# Mutating a minibinder against a Kocuria DUF2087 protein

The target is a DUF2087 domain-containing protein from Kocuria, possibly just one domain of it. Its binding site is mostly helical and mixes hydrophobic side chains with arginines.

Target sequence: MSANLRSVRSVWAMLRRLRTRTAIGELLASGEVPAGDPELGNLVKLGFAREEAGRIRVSDEFLRDGQDALERYLSPEGVLQGELIDVPDLPARRVDDVVAAVARRVVRPGEAIAESALNERLRMFVLDVAFFRRHAVDTGVLRRSPDGTRYELTED

Starting binder, 75 residues: SDDDIKEIIRTLKEFAKKLKFPPVKEFLLSIVKILEPYYNDPYEEGLGDEEFEEIIALAQLVINSLTAYYEKKSS

Predicted structure:
């Protein structure tokens, strides 16, 4: 999970822990609330809000950065720009799309490559190369040649 | 459930129409954008998708917070 998503999850966890919904609701609806509620001070520390002139105001930058992080994370191609991918830890609904994105990144259309070359390319993107290869073949995004020496993208 | 996700999306859209502060309005609409593609099949590949559940929990927290605020304001 990217560092940006960890920041968003931190804010979500803090929001769930606050004692009163009406103050959070006022902040969300109006963009600002009077300062003084200690529970909202934690949102300032996390960068979700800023305190100014006795008021706590939602940070536009944090909200926009959070939107961008969510969109990048949920995009199959966006996951390729982060840390190495631990495929077994992916949400089940993301596994096939992410595996397909990685496979298309490392194998060109029409290319047939040896397993060792595939492994070298995959190490740039995934933690468990053997698991990736099995899943990609099992789901049909890659196919192994009849003699077992080559891998290539399935054209479907 | 599918009915729960439909209701969450509907309610977020209704609050987004009410809200006057554009950055929060846009934030609610981004959650809707994330949830809408999974409307017909939110859990087909894996019930208990932790990340999808976290997005649902965030949406519910936002809805509960705004509901509480507008109920207090109208009383």
């Amino acid at each position: 999970m990217s560092a940006n998503l960890r920041s968003v999850r931190s804010v979500w966890a803090m929001l769930r822990r606050l004692r009163t919904r009406t103050a959070i609701g006022e902040l969300l609806a109006s963009g600002e609330v009077p300062a003084g509620d200690p529970e909202l001070g934690n949102l300032v520390k996390l960068g979700f809000a800023r305190e100014e002139a006795g008021r706590i105001r939602v940070s536009d930058e944090f909200l926009r950065d959070g939107q961008d992080a969510l969109e990048r994370y949920l995009s199959p191609e966006g996951v390729l720009q982060g840390e190495l991918i631990d495929v077994p830890d992916l949400p089940a609904r993301r596994v096939d799309d992410v595996v397909a994105a990685v496979a298309r990144r490392v194998v060109r259309p029409g290319e047939a490559i040896a397993e060792s070359a595939l492994n070298e390319r995959l190490r740039m993107f995934v933690l468990d190369v053997a698991f990736f290869r099995r899943h990609a073949v099992d789901t049909g995004v890659l196919r192994r040649s009849p003699d077992g020496t080559r891998y290539e993208l399935t054209e479907d | 459930s599918d009915d729960d996700i439909k209701e969450i999306i509907r309610t977020l859209k209704e609050f987004a129409k009410k809200l006057k502060f554009p950055p929060v309005k846009e934030f609610l609409l981004s959650i809707v954008k994330i949830l809408e593609p999974y409307y017909n099949d939110p859990y087909e590949e894996g019930l208990g998708d932790e990340e999808f559940e976290e997005i649902i929990a965030l949406a519910q927290l936002v809805i509960n917070s705004l509901t509480a605020y507008y109920e207090k304001k109208s009383s």

The binder initially meets this site through its second and third helices and the loop before the second. All structures and binding effects described here are predicted by computer, not measured in a laboratory. Each mutant carries two mutations in the binder and is compared with the reference, the best design up to that point.

## F to L at position 27, E to D at position 51

Binder F27, in helix 2, rests against target L63 and Q67. Binder E51, in helix 3, touches target Y73.

The result is a large predicted gain. The binder shifts, bringing L27 against target G66, Q67 and L70. D51 touches target L5 and Y73 and takes over from binder E54 in forming a salt bridge with target R9. Binder F21, P23 and V24 all reach target L63. The smaller side chains may let the helices settle more snugly, though neither can be credited alone. This mutant becomes the reference.

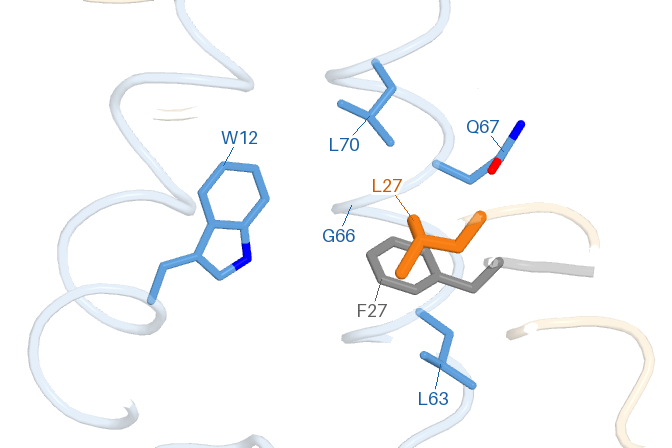
F to L at position 27 near target L63, G66, Q67 and L70, with the old side chain gray, the new one orange and target residues blue. Here and below, any dashes link polar atoms that lie close in one sampled model; the discussion ignores those that don't recur across predictions.

## L to A at position 19, E to P at position 50

The binder's loop residue L19 touches target A29, while E50 in helix 3 forms a salt bridge with target R9.

This mutant ranks far lower. Neither new residue keeps a steady contact, and binder D51 also loses its bridge to R9. Alanine is probably too short to reach the target, and proline removes a charge while constraining the backbone.

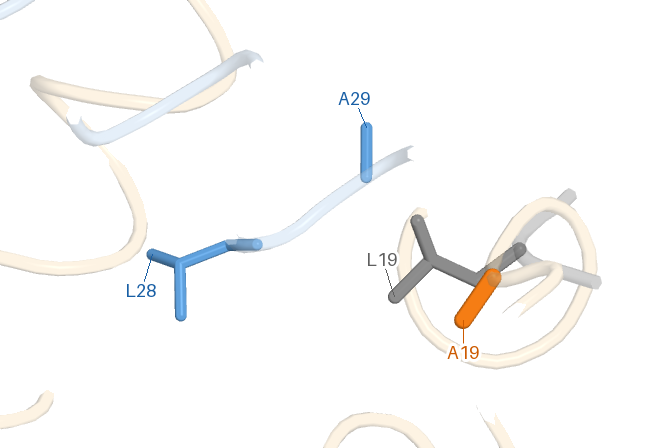
L to A at position 19, with target L28 and A29.

## Y to L at position 38, L to M at position 61

Binder Y38 lies against target R93 and hydrogen-bonds to it. Binder L61 touches target L15 and R16.

The pair is predicted to be very damaging. M61 keeps the same partners, but L38 has no lasting contact. Losing tyrosine's ring and hydroxyl is a plausible cause, although flexible methionine may also contribute.

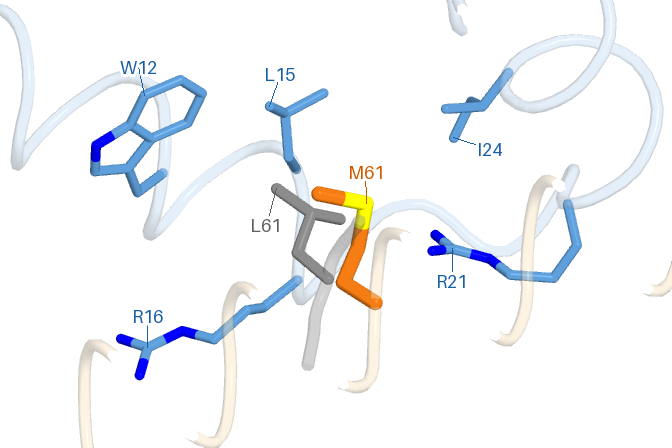
L to M at position 61, with target W12, L15, R16, R21 and I24.

## E to D at position 54, L to F at position 61

In the reference, binder E54 touches target R9 and forms a salt bridge with R16. Binder L61 lies beside target L15 and R16.

These mutations are predicted to be advantageous. D54 forms salt bridges with target R6 and R9, and F61 nestles among target V8, V11, W12, L15 and I24. The ring appears to fill a hydrophobic pocket more fully than leucine, while the shorter acid sits well between the arginines. Both mutations carry forward into the new reference.

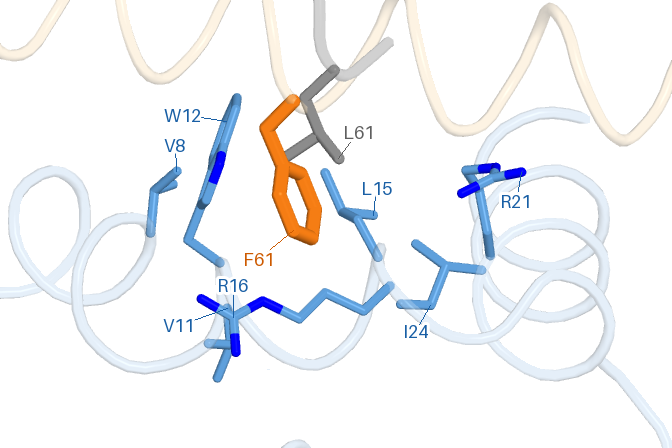
L to F at position 61, with target V8, V11, W12, L15 and I24.

## E to S at position 26, F to M at position 61

Binder E26 only grazes target Q67, whereas F61 occupies the pocket around target W12.

A large predicted loss follows. S26 remains marginal, and M61 lies against target W12, A13 and R16, away from V8, V11, L15 and I24. Binder D54 loses its bridge to target R6. Methionine seems a poor substitute for the ring, though the serine's effect is not isolated.

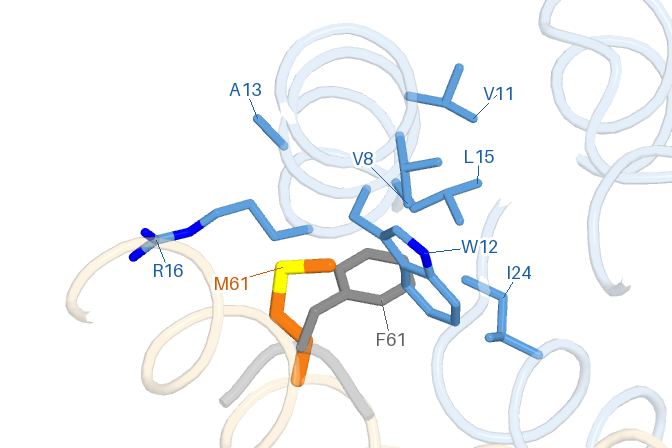
F to M at position 61, with target V8, V11, W12, A13, L15, R16 and I24.

## E to L at position 44, E to Y at position 45

Both positions lie in the loop between binder helices 2 and 3. E44 has no regular partner, and E45 touches target P91.

The mutant ranks well below the reference. L44 reaches target R93, but Y45 makes no steady contact and binder P37 leaves R93. Removing two acids may make this loop less suited to the arginine nearby.

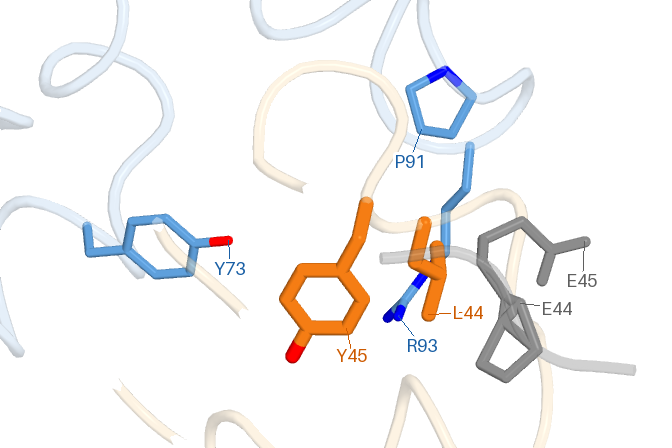
E to L at position 44 and E to Y at position 45, with the old binder laid onto the new pose near target Y73, P91 and R93.

## I to V at position 34, S to A at position 65

Binder I34 contacts target L70, Y73 and L74, and binder S65 contacts target I24.

The mutations are predicted to be tolerated, ranking about level with the reference, which is kept. V34 retains Y73 and L74 but misses L70, and A65 still meets I24. Neither isoleucine's extra carbon nor serine's hydroxyl seems essential.

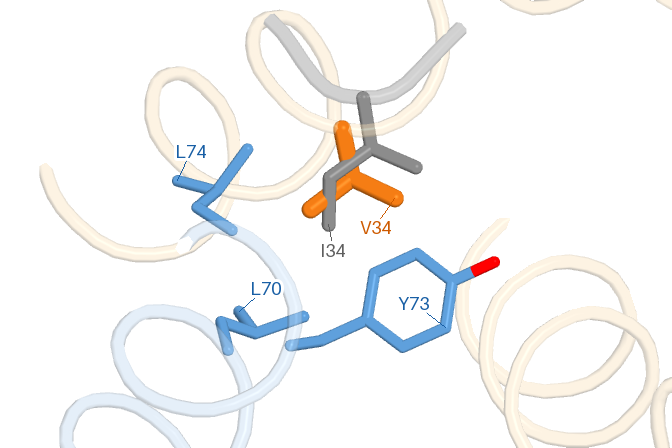
I to V at position 34, with target L70, Y73 and L74.

## V to L at position 24, F to Y at position 61

Binder V24 sits against target L28, and F61 against the target's hydrophobic V8, V11, W12, L15 and I24.

The predicted loss is large, and the binder cannot be placed reliably, so its new contacts are unknown. Leucine may crowd L28, or tyrosine may push a polar hydroxyl into an oily pocket.

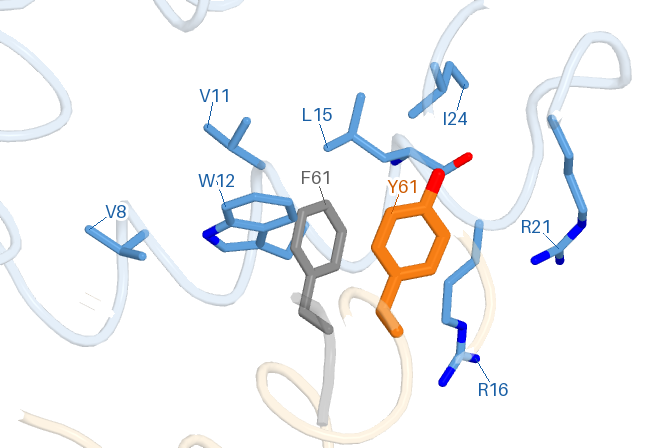
F to Y at position 61, with target V8, V11, W12, L15 and I24.

## K to V at position 33, D to Y at position 54

Binder K33 touches target L74, while D54 pairs with target R6 and R9.

This combination ranks far lower. V33 still touches L74. Y54 finds target N4, L5, V8 and A69, but cannot form salt bridges. The added packing probably fails to repay the lost charge pairing.

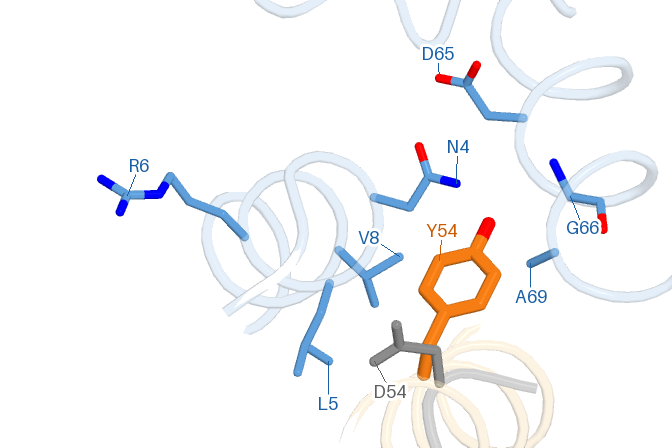
D to Y at position 54, with target N4, L5, R6, V8 and A69.

## V to W at position 24, S to A at position 30

Binder V24 contacts target L28. Binder S30 hydrogen-bonds to target Q67 and touches L70.

The mutations are predicted to be severely damaging, leaving no trustworthy binding arrangement. Tryptophan may be too bulky for valine's place, and alanine cannot make serine's side-chain hydrogen bond. Either could be responsible.

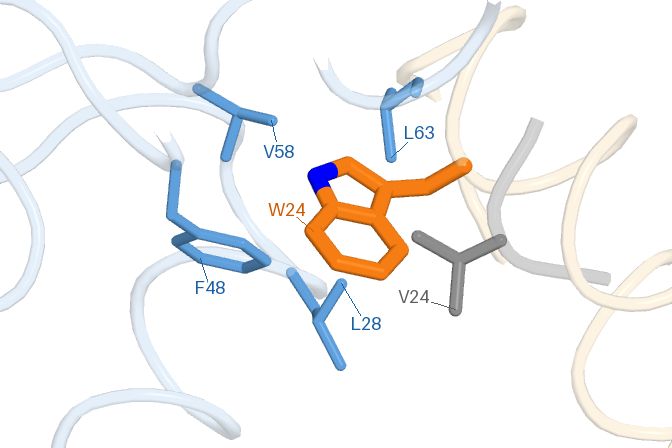
V to W at position 24, with target L28, F48, V58 and L63.

## P to E at position 23, F to L at position 52

Binder P23 lies against target L63, and binder F52 against target Y73.

Here there is a predicted loss. E23 stays beside L63, but L52 loses steady contact, and the hydrogen bond from binder D49 to Y73 disappears. The phenylalanine ring may help hold Y73, and a charge may suit L63 less well than proline does.

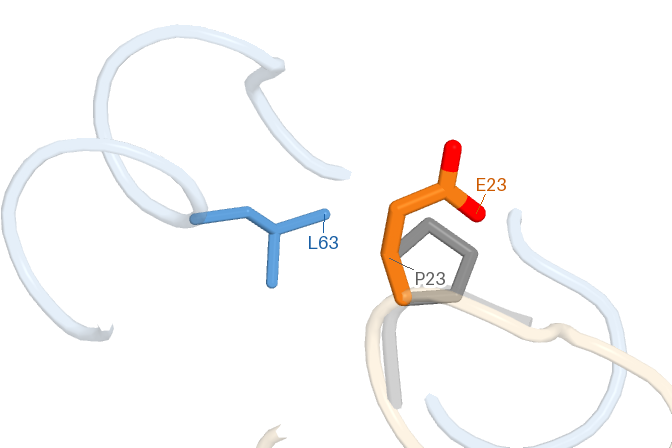
P to E at position 23, with target L63.

## D to I at position 49, Q to M at position 60

The binder's loop residue D49 hydrogen-bonds to target Y73 and touches P91. Binder Q60 rests on target W12.

The mutant falls far down the ranking. Neither replacement holds a contact, and binder D51 separates from target M1. Isoleucine cannot replace aspartate's hydrogen bond, which may loosen this end of the interface.

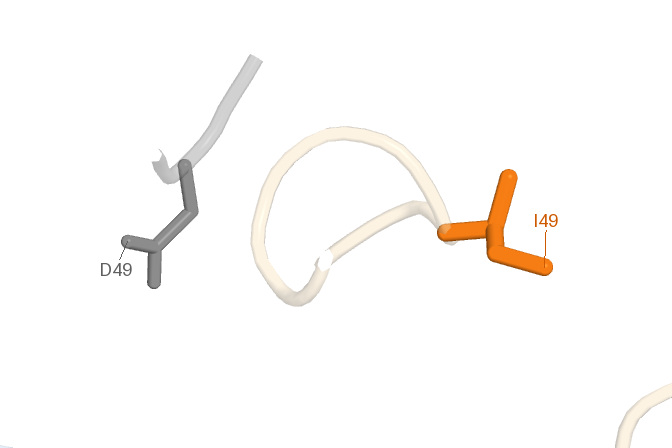
D to I at position 49, with the old binder laid onto the new pose and no target residue close enough to draw.

## L to Y at position 58, V to T at position 62

Binder L58 just brushes target L5 and V8, while V62 contacts target L28.

The pair is predicted to be damaging. Y58 meets L5 and V8 more fully, but T62 hardly reaches L28, and binder I55 loses target M1. Threonine's hydroxyl may be unwelcome beside leucine, or the larger tyrosine may displace the helix.

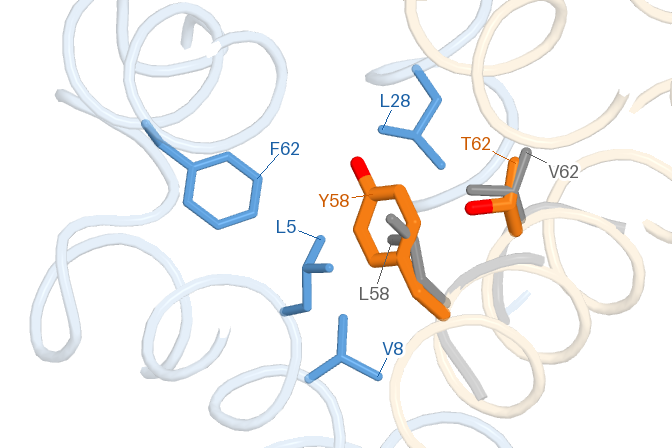
L to Y at position 58 and V to T at position 62, with target L5, V8, L28 and F62.

## E to R at position 50, D to E at position 54

Binder E50 is at the fringe of target R6, and D54 forms salt bridges with target R6 and R9.

This mutant ranks lower. R50 puts a positive charge near R6, and E54 touches R9 without keeping either bridge. Both repulsion and a less suitable acid length could contribute.

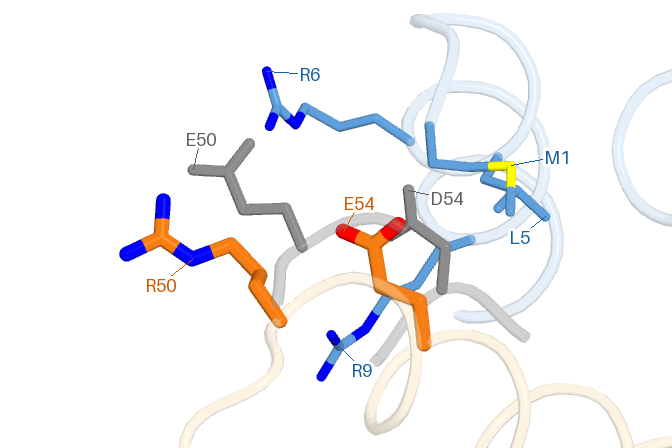
D to E at position 54 and E to R at position 50, with target M1, L5, R6 and R9.

## V to Y at position 24, I to V at position 55

Binder V24 meets target L28, and binder I55 meets target M1, L70 and Y73.

A large predicted loss results, with the binder's placement uncertain. Leucine, tryptophan and tyrosine at position 24 have now all accompanied this outcome, suggesting limited room, although each came with a second mutation.

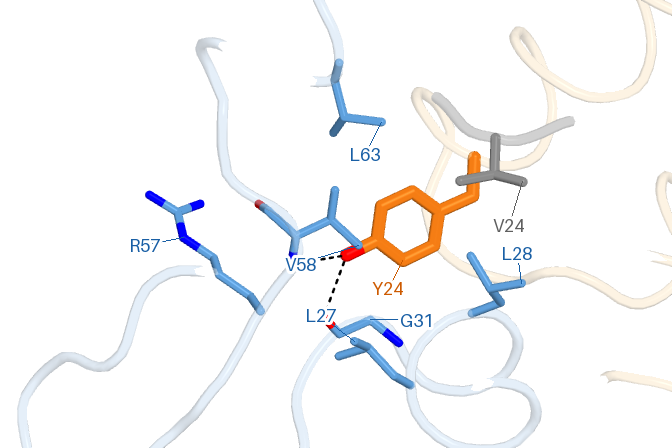
V to Y at position 24, with target L28, G31, V58 and L63.

## P to E at position 37, A to G at position 57

Binder P37 touches target R93, and A57 makes only glancing contact with target V8 and W12.

The mutant ranks much lower. E37 gains a salt bridge with R93, but G57 merely skims target R16, and binder D54 and I31 lose target R6 and L70, respectively. Glycine may destabilize helix 3, outweighing an exposed salt bridge.

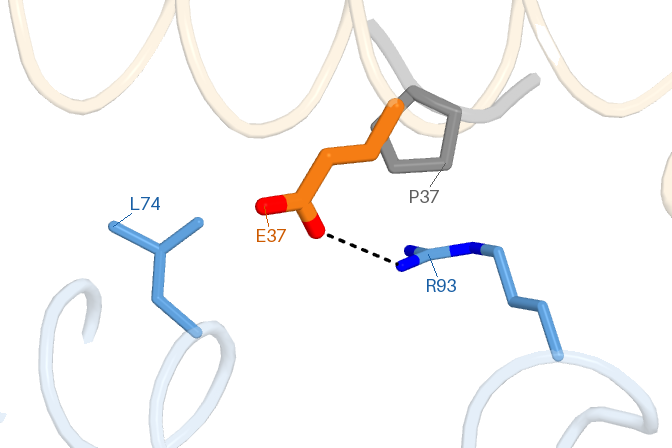
P to E at position 37, with target L74 and R93.

## I to V at position 34, Y to R at position 69

Binder I34 contacts target L70, Y73 and L74. Binder Y69 lies across target G25, E26 and A29.

The predicted loss is large, and no dependable complex emerges. Since V34 was tolerated earlier, arginine is the likelier cause. A flat ring probably covers the small glycine and alanine better than a flexible, charged chain, even with target E26 nearby.

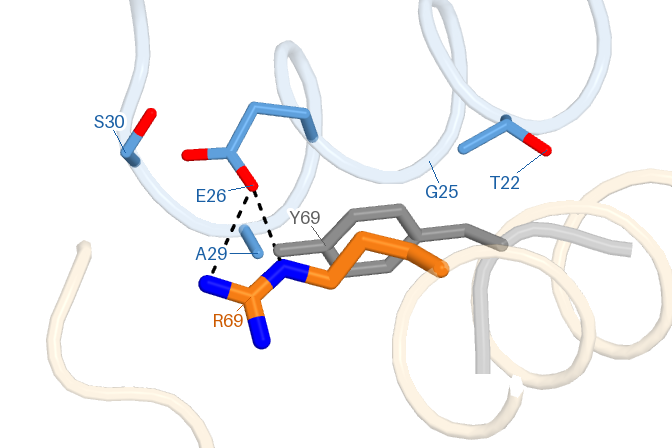
Y to R at position 69, with target T22, G25, E26, A29 and S30.

## E to V at position 26, I to K at position 31

Binder E26 has only slight contact with target Q67, while I31 rests against target L70.

These mutations are predicted to be highly damaging, and the binding geometry is unresolved. Lysine may bury a charge beside L70. However, both mutants that replace binder E26 fare badly, so that glutamate could matter in ways its contacts do not reveal.

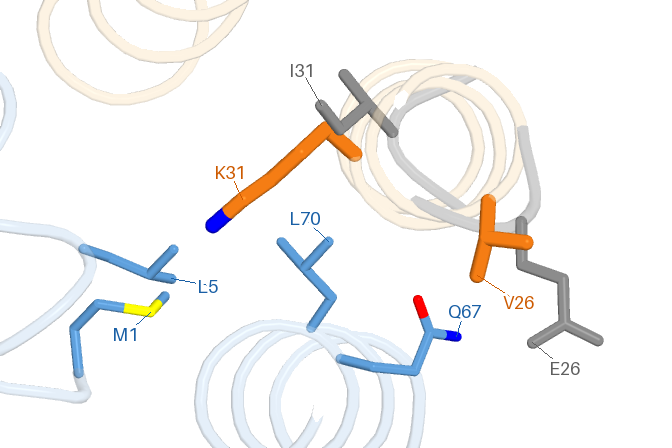
E to V at position 26 and I to K at position 31, with the mutant laid onto the earlier design's pose near target M1, L5, Q67 and L70.

## The final design and what the target favors

The best design carries F to L at position 27, E to D at positions 51 and 54, and L to F at position 61. It ranks far higher than the start, and its interface is predicted with confidence.

Final binder: SDDDIKEIIRTLKEFAKKLKFPPVKELLLSIVKILEPYYNDPYEEGLGDEDFEDIIALAQFVINSLTAYYEKKSS

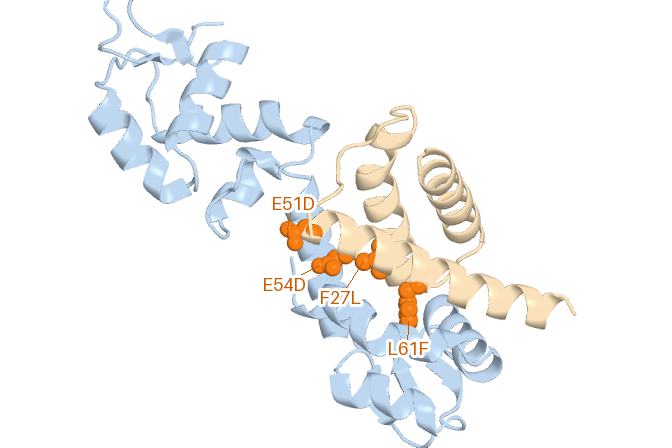
The final complex, with the target pale blue, the binder pale orange and side chains that differ from the start as orange spheres.

Because mutations came in pairs, preferences at single positions remain inferences. The predictions favor a hydrophobic center: binder F61 in the target pocket around W12, compact V24 and V62 against target L28, and L27, I31, I34 and I55 around target L70. Binder Y69 covers target G25 and A29, and L19 also meets A29.

Around that center, they favor short acids at binder positions 51 and 54 facing the target's R6 and R9 patch, hydrogen bonds from binder S30 and D49 to target Q67 and Y73, and aromatic binder Y38 and F52 beside target R93 and Y73. Positions 34 and 65 appear to accept slightly smaller side chains.

The predictions argue against extra bulk at binder position 24, methionine or tyrosine at 61, positive charge at 31, 50 or 69, removing the loop's acids, and introducing glycine or proline into helix 3.